# Antibody Fv mutations against a DMP19 domain protein

The target is a DNA mimic protein DMP19 C-terminal domain-containing protein from Acidobacteriaceae.

Target sequence: MEKSQLDLAAEAVYKKLDEVGGDPTKLPPVLQPVAILYTVQAMIDNGGFRYIFENDFPHTPPYSVFSNAYREIGAQEAANKLDRAVALFPFDHPEMNEEKRNEFMSTLDETSELFTLGDEVCGDESVWQRMEEYVAKHSDVFLQLNN

Starting Fv, numbered sequentially along each chain: VH: EVQLVQSGAEVKKPGASVKVSCKASGYTRNVGYSYWVRQAPGQGLEWIGEINIKSGRINFNEKFKSRATLTVDTSTSTAYLELSSLRSEDTAVYYCARGGNFEYWGQGTLVTVSS VL: DIQMTQSPSSLSASVGDRVTITCKASQNILKVLAWFQQKPGKAPKGLIRSGSILQSGVPSRFSGSGSGTDFTLTISSLQPEDFATYYCQQDFSIPVTFGQGTKVEIK

Backbone model:
């Protein structure tokens, strides 16, 4: 079983993430897209946008933190779809209000736009490819973390 | 109503292969993951792997990766699990599942491996 | 791999009892935790998703709570159709893993 450069980078970044209490916005900016997207994209691959919106993330970051990370690696379409899904919530700051967020999610069915948008990001191999390219572009930073 | 209908029970010899089918009906979308889970007699649930219906991306439990093949035929809405090099410990009920959080389950397919 | 440990492994209860089943993850899984009910000879049936959200058609006597590593399934007033085996499941990290199961039996 062969570990990729991305997998090695993510392991090292997660150690740094633990040192800042799980808040990826406290990491050096170059590390943030990996700290965020390695987890967020894996969750979307497993359960679509439902897994994102029916969870609470440490320090309740605005969802724009996630979409900005997608843009940083060049995954513009994924970022746009996440932003559109967030805009479907009928109240401000859905990240801050678990109860209202879950209530809204429970009104949705399989045809709802939120899930249709998530399906287009679910299993999107171009996101993983762009993360790999991002790590390779900054290999001097990521390789030093593994020592 | 979403329904998952699996192929019938199978009896196999050690070293053989089995291919279990899972036909989905009632879906409004042709996306998401098709999941496979097994349950040996009197035992708990064990996830085998999953295949993304749209992209074909596969994730395996490492235990099965060398012997399992997951495929989907979107024209018939049917997912397949093929398990090769069968052993007696592969005797189990094999389930398919679909939907977020494994919402929909097939009825199960008993595979018996005996010499 | 993330291990899911359920307690108790079995219990005996009467109709009308409050039943509590716990599930502990070996590491933080946020709220990516589901509960399933399984009767003999049947496929599992989803009860709770995302730690606390009832699946469609599940009676309100079922509830889930917890986040991180410690989760609870509660049946507020046990009914005859609730005698079954219950499993928790994490889908936060591959491989997807299930708890060992909790068998709820008639007293």
């Amino acid at each position: 079983m062969e570990k990729s450069q991305l997998d090695l980078a993510a392991e090292a970044v997660y150690k740094k993430l633990d040192e800042v209490g799980g808040d990826p916005t406290k990491l050096p900016p170059v590390l943030q897209p990996v700290a965020i997207l390695y987890t967020v994209q894996a969750m979307i691959d497993n359960g679509g946008f439902r897994y994102i919106f029916e969870n609470d993330f440490p320090h309740t970051p605005p969802y724009s933190v996630f979409s900005n990370a997608y843009r940083e690696i060049g995954a513009q379409e994924a970022a746009n779809k996440l932003d559109r899904a967030v805009a479907l919530f009928p109240f401000d700051h859905p990240e801050m209000n678990e109860e209202k967020r879950n209530e809204f999610m429970s009104t949705l069915d399989e045809t709802s736009e939120l899930f249709t948008l998530g399906d287009e990001v679910c299993g999107d191999e171009s996101v993983w490819q762009r993360m790999e390219e991002y790590v390779a572009k900054h290999s001097d930073v990521f390789l030093q973390l593994n020592n | 109503e979403v329904q998952l209908v699996q192929s019938g029970a199978e009896v196999k010899k050690p070293g053989a292969s089995v291919k279990v089918s899972c036909k989905a009906s009632g879906y409004t979308r042709n996306v998401g993951y098709s999941y496979w889970v097994r349950q040996a007699p009197g035992q708990g649930l064990e996830w085998i792997g999953e295949i993304n219906i749209k992209s074909g991306r596969i994730n395996f439990n490492e235990k099965f990766k060398s012997r399992a093949t997951l495929t989907v035929d979107t024209s018939t809405s049917t997912a397949y699990l093929e398990l090769s090099s069968l052993r007696s410990e592969d005797t189990a009920v094999y389930y398919c599942a679909r939907g977020g959080n494994f919402e929909y389950w097939g009825q199960g397919t008993l595979v018996t491996v005996s010499s | 791999d993330i291990q899911m440990t359920q307690s108790p492994s079995s219990l005996s209860a009467s109709v009308g009892d409050r039943v509590t089943i716990t599930c502990k993850a070996s590491q933080n899984i946020l709220k990516v935790l589901a509960w399933f009910q399984q009767k003999p000879g049947k496929a599992p049936k989803g009860l709770i998703r995302s730690g606390s959200i009832l699946q469609s058609g599940v009676p309100s006597r079922f509830s889930g709570s917890g986040s991180g590593t410690d989760f609870t399934l509660t049946i507020s007033s046990l009914q005859p159709e609730d005698f079954a085996t219950y499993y928790c499941q994490q889908d936060f990290s591959i491989p997807v893993t299930f708890g060992q199961g909790t068998k709820v039996e008639i007293k």

All structures and outcomes here are model predictions, and none has been tested by experiment.

1. VH Y33K changes a CDR-H1 tyrosine that rests against target Asp45. Predicted affinity increases, and this variant becomes the parent sequence. Lys33 keeps the Asp45 contact and adds a hydrogen bond to target Asn46. A flexible, positively charged donor probably suits this acidic, polar patch better than an aromatic ring.

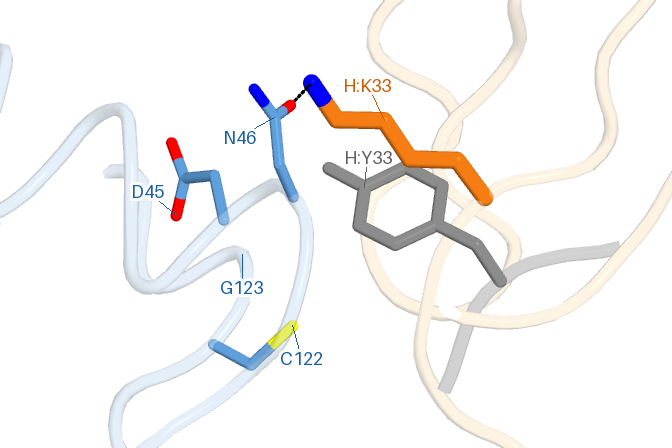
VH Y33K beside target Asp45 and Asn46, with the old side chain gray, the new one orange and target residues blue. The close-ups each come from a single predicted structure, whose polar contacts are dashed; the text follows the consensus of the predictions, so the two can differ.

2. VL R49H replaces a framework arginine that forms a salt bridge with target Glu54 while lying near the like-charged target Arg50. Predicted affinity is far lower, so Arg49 stays. The model cannot place the variant reliably. Histidine, shorter and mostly neutral, is presumably unable to maintain the bridge.

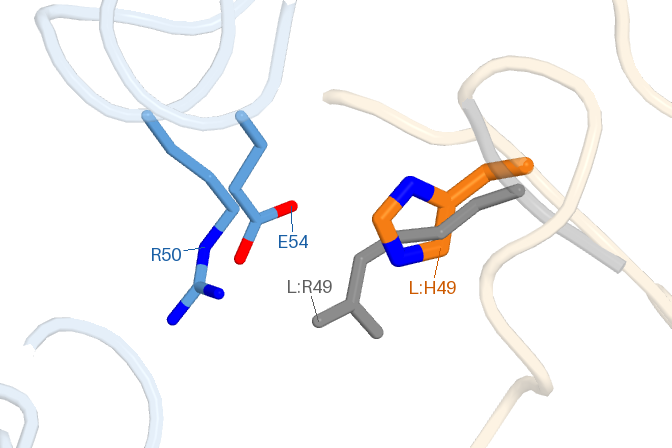
VL R49H laid onto the parent's pose, near target Arg50 and Glu54.

3. VH R57K alters a CDR-H2 arginine that lies against target Glu125 and forms a salt bridge with it. The variant ranks about level with the parent sequence, which is retained. Lys57 still contacts Glu125 but without the bridge, suggesting that a long, positive side chain is enough even without that exact pairing.

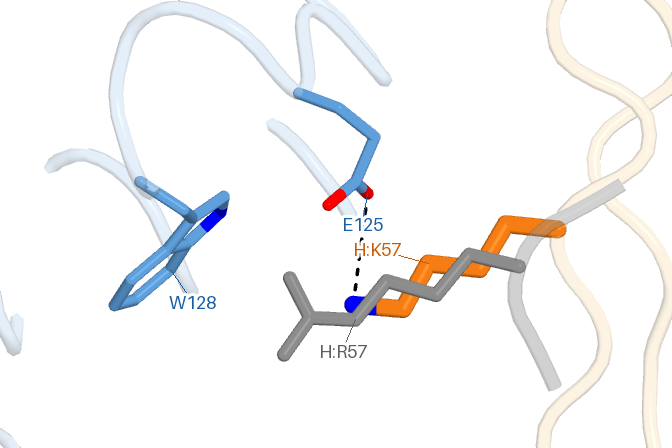
VH R57K with target Glu125 and Trp128.

4. VL R49Q puts a neutral amide in place of the arginine paired with target Glu54. By the model, this variant is much less likely to bind, and it is set aside. No dependable pose emerges. Glutamine would remove the repulsion from target Arg50, but losing the attraction to Glu54 appears to matter more.

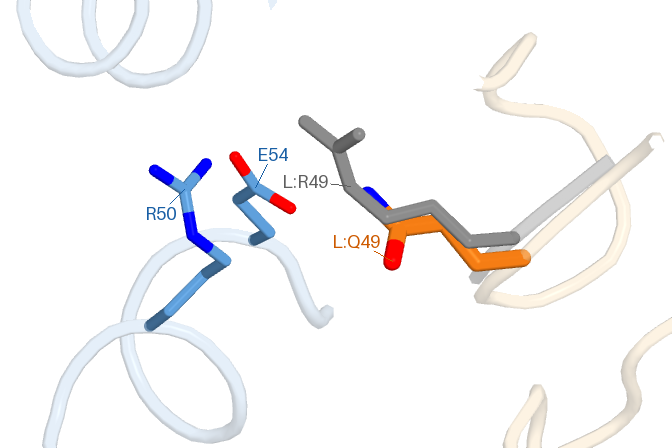
VL R49Q superimposed on the parent's pose, with target Arg50 and Glu54.

5. VH R57F swaps the arginine bridging to target Glu125 for an aromatic ring. Predicted affinity decreases sharply, and the mutation is dropped. The binding geometry becomes uncertain. Since lysine is tolerated, the likely cause is the missing charge or the rigid ring, or both.

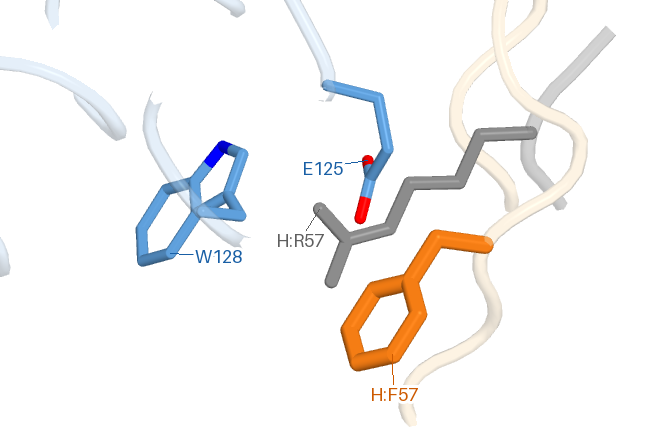
VH R57F near target Glu125 and Trp128.

6. VH R57D reverses the charge on that same partner of target Glu125. The variant ranks far below the parent sequence, so Arg57 remains. The model settles on no trustworthy complex. Aspartate is short and would face another carboxylate, which fits a preference for length and positive charge.

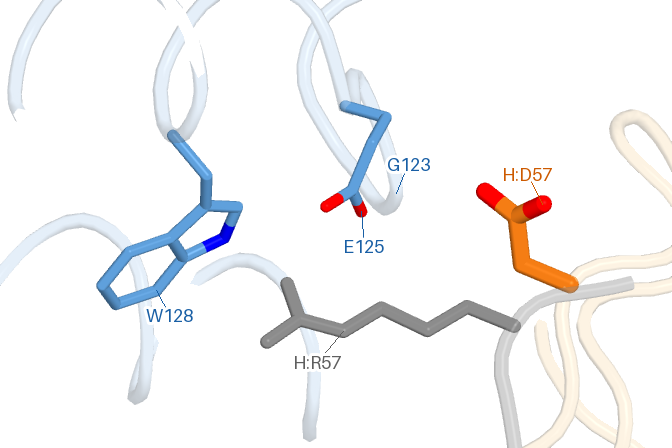
VH R57D with target Gly123, Glu125 and Trp128.

7. VH K54N shortens and neutralizes a CDR-H2 lysine that only grazes target Asp119, Glu120 and Cys122. Predicted affinity is much lower, and Lys54 is kept. The variant has no reliable pose. Such light contacts do not explain the loss, although attraction to the two acids could act without close packing.

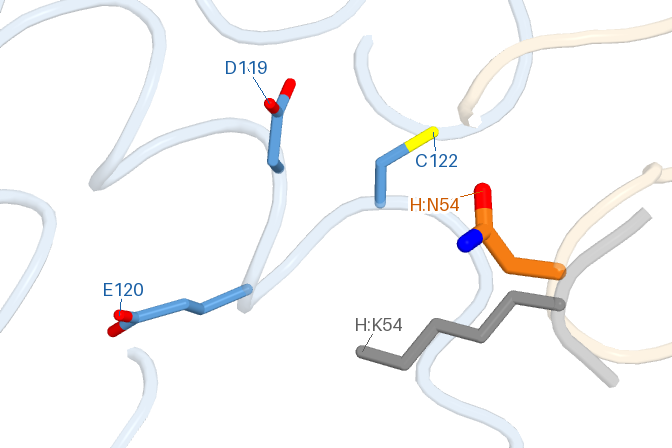
VH K54N beside target Asp119, Glu120 and Cys122.

8. VL L30A trims a CDR-L1 leucine that sits against target Met43, Phe57 and Pro58. This variant is far inferior by the score and is discarded. Its placement on the target is uncertain. A methyl group is probably too small to cover this hydrophobic patch.

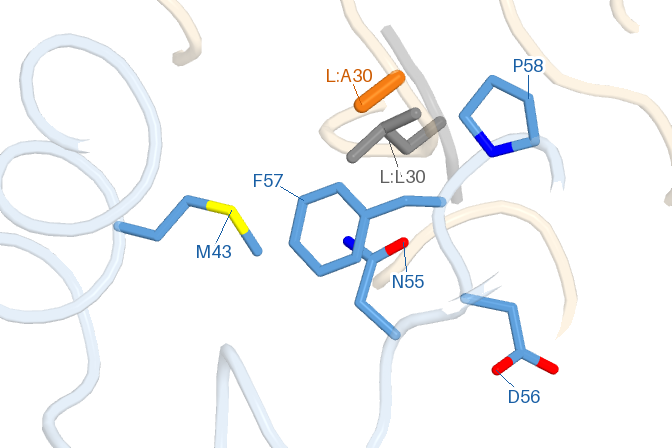
VL L30A facing target Met43, Phe57 and Pro58.

9. VL R49L makes the salt-bridge partner of target Glu54 hydrophobic. Predicted affinity decreases steeply, leaving the parent sequence unchanged. Again the model finds no convincing pose. Histidine, glutamine and leucine differ widely, but all lack arginine's reach and full charge, the likely requirements here.

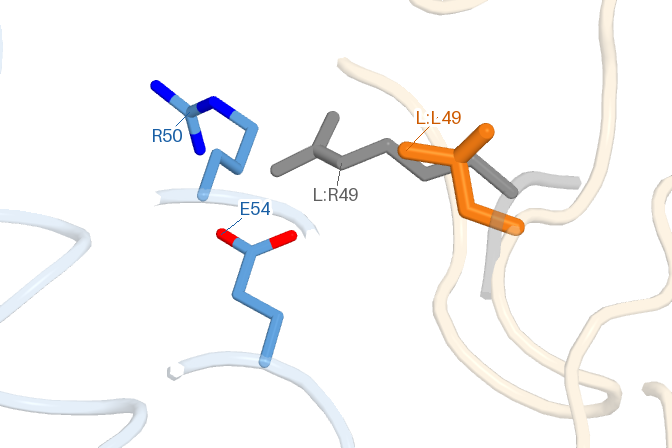
VL R49L laid onto the parent's pose, beside target Arg50 and Glu54.

10. VH N52M replaces a CDR-H2 asparagine that makes only glancing contact with target Gly123. Predicted affinity increases greatly, and the variant becomes the parent sequence. Met52 packs against target Asp45 and Gly123. Nearby, VH Lys54 gains a hydrogen bond to the target Cys122 backbone, and VH Ser55 gains one to target Glu125. Target Asn46 loses its backbone hydrogen bond with VH Tyr35 and its packing with VL Asp91. The longer side chain seems to fill a gap and seat CDR-H2 more closely, outweighing those losses.

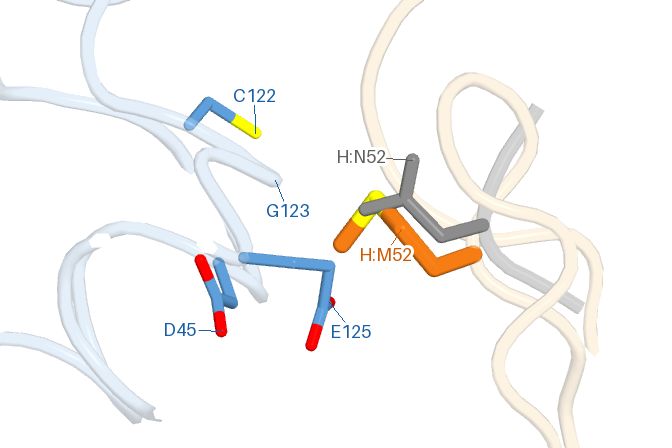
VH N52M among target Asp45, Cys122, Gly123 and Glu125.

11. VH R29F changes a CDR-H1 arginine that forms a salt bridge with target Asp119. Predicted affinity is essentially unchanged, and the mutation is not adopted. Phe29 makes no consistent contact with the target, so the bridge apparently contributes little, perhaps because it is exposed to solvent.

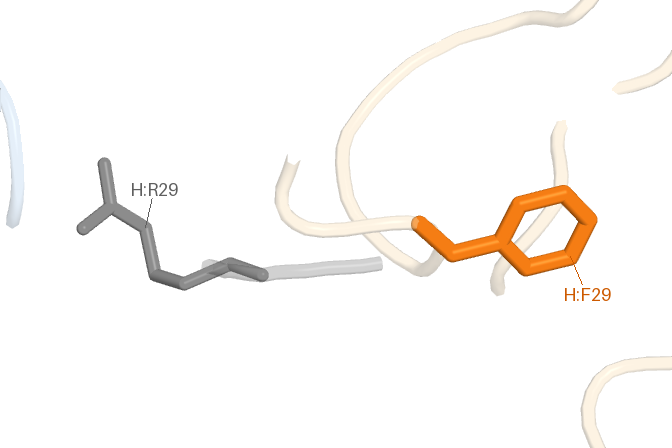
VH R29F, with the parent laid onto the variant's pose and no target residue close enough to draw.

12. VH G100R adds a large, charged side chain to a CDR-H3 glycine that lightly brushes target Asn46, Gly47 and Tyr51. The variant ranks lower, so Gly100 stays. Arg100 packs against Gly47 but comes close to target Arg50. Packing shifts elsewhere, with a few gains, and VH Asn101 loses its backbone hydrogen bond to Tyr51. Charge repulsion and crowding of the loop are both plausible causes.

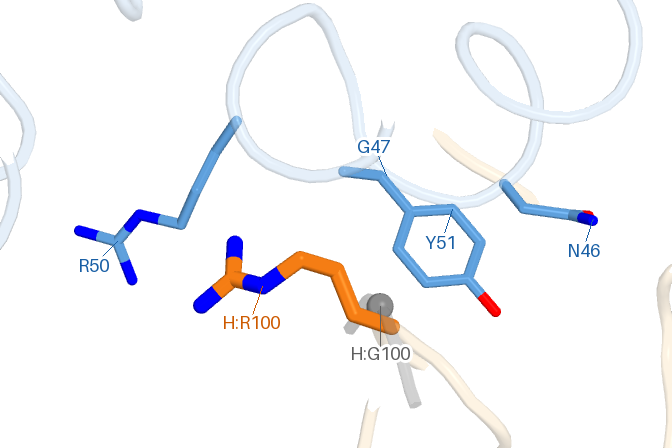
VH G100R with target Asn46, Gly47, Arg50 and Tyr51.

13. VH N101G removes a CDR-H3 side chain from a residue that packs against target Tyr51 and hydrogen-bonds to it through both side chain and backbone. Predicted affinity is higher, and this variant is the new parent sequence. Gly101 keeps only the backbone bond. However, VH Tyr35 now hydrogen-bonds to target Asn46, VH Gly100 pairs with Asn46 backbone to backbone, and VL Val32 packs against target Met43. A smaller, more flexible loop probably lets these neighbors settle closer.

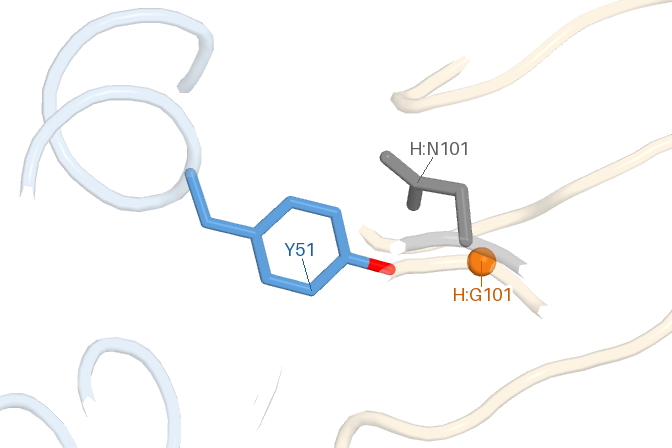
VH N101G next to target Tyr51.

14. VH R29T puts a small polar residue in place of the arginine paired with target Asp119. The ranking hardly moves, and Arg29 is retained. Thr29 has no lasting target contact, while VH Tyr27 gains packing against target Glu110 and VH Glu103 forms a salt bridge with target Arg50. These may compensate, but together with R29F the result suggests that the Asp119 bridge is dispensable.

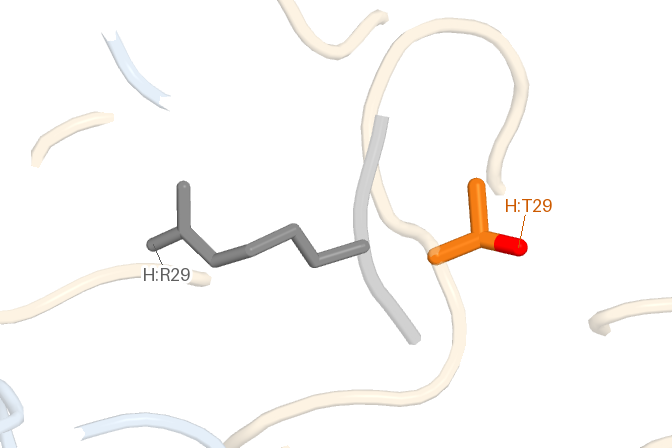
VH R29T, with the parent superimposed on the variant's pose and no target residue near enough to show.

15. VL L30F enlarges the leucine that now lies against target Phe57 and Pro58. Predicted affinity stays about the same, so Leu30 is kept. Phe30 touches the same two residues. Given the alanine result, the patch seems to need hydrophobic bulk but to gain nothing further from a ring.

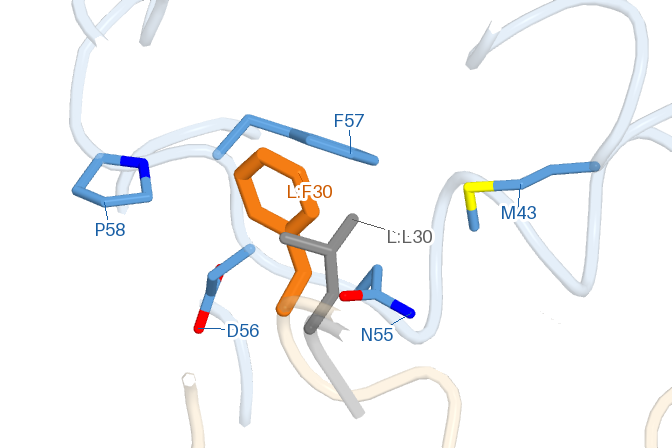
VL L30F near target Met43, Phe57 and Pro58.

The best design is VH Y33K/N52M/N101G with VL unchanged. It ranks far higher than the starting Fv, and its interface is predicted with confidence.

Final sequence: VH: EVQLVQSGAEVKKPGASVKVSCKASGYTRNVGKSYWVRQAPGQGLEWIGEIMIKSGRINFNEKFKSRATLTVDTSTSTAYLELSSLRSEDTAVYYCARGGGFEYWGQGTLVTVSS VL: DIQMTQSPSSLSASVGDRVTITCKASQNILKVLAWFQQKPGKAPKGLIRSGSILQSGVPSRFSGSGSGTDFTLTISSLQPEDFATYYCQQDFSIPVTFGQGTKVEIK

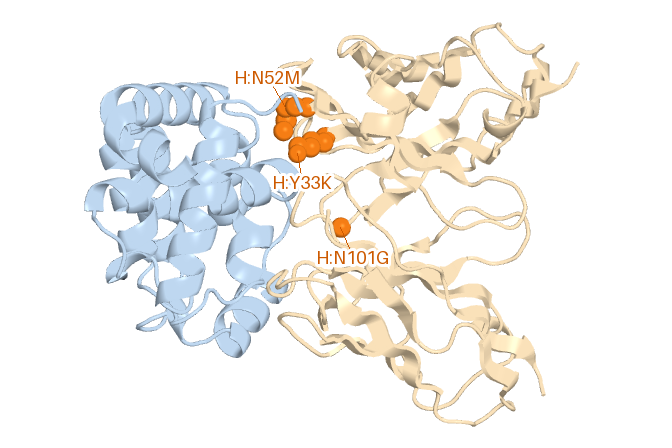
The final complex, with the target pale blue, the Fv pale orange and the mutated side chains as orange spheres.

Against this target, the predictions favor long, positive side chains facing the acidic surface: arginine at VL 49 for target Glu54, arginine or lysine at VH 57 for target Glu125, and lysine at VH 33 and VH 54, near target Asp45 and Asp119 respectively. They favor methionine at VH 52 against target Asp45 and Gly123, and leucine or phenylalanine at VL 30 against target Phe57 and Pro58. Glycines at VH 100 and 101 appear to suit target Asn46 and Tyr51, which they bond through the backbone. VL Lys31, Ser50 and Asp91 also make polar contacts but are untested, while VH 29 tolerates quite different residues.

The predictions argue against removing the charge at VL 49, VH 54 or VH 57, shrinking VL 30 to alanine, or placing a bulky positive residue at VH 100, beside target Arg50.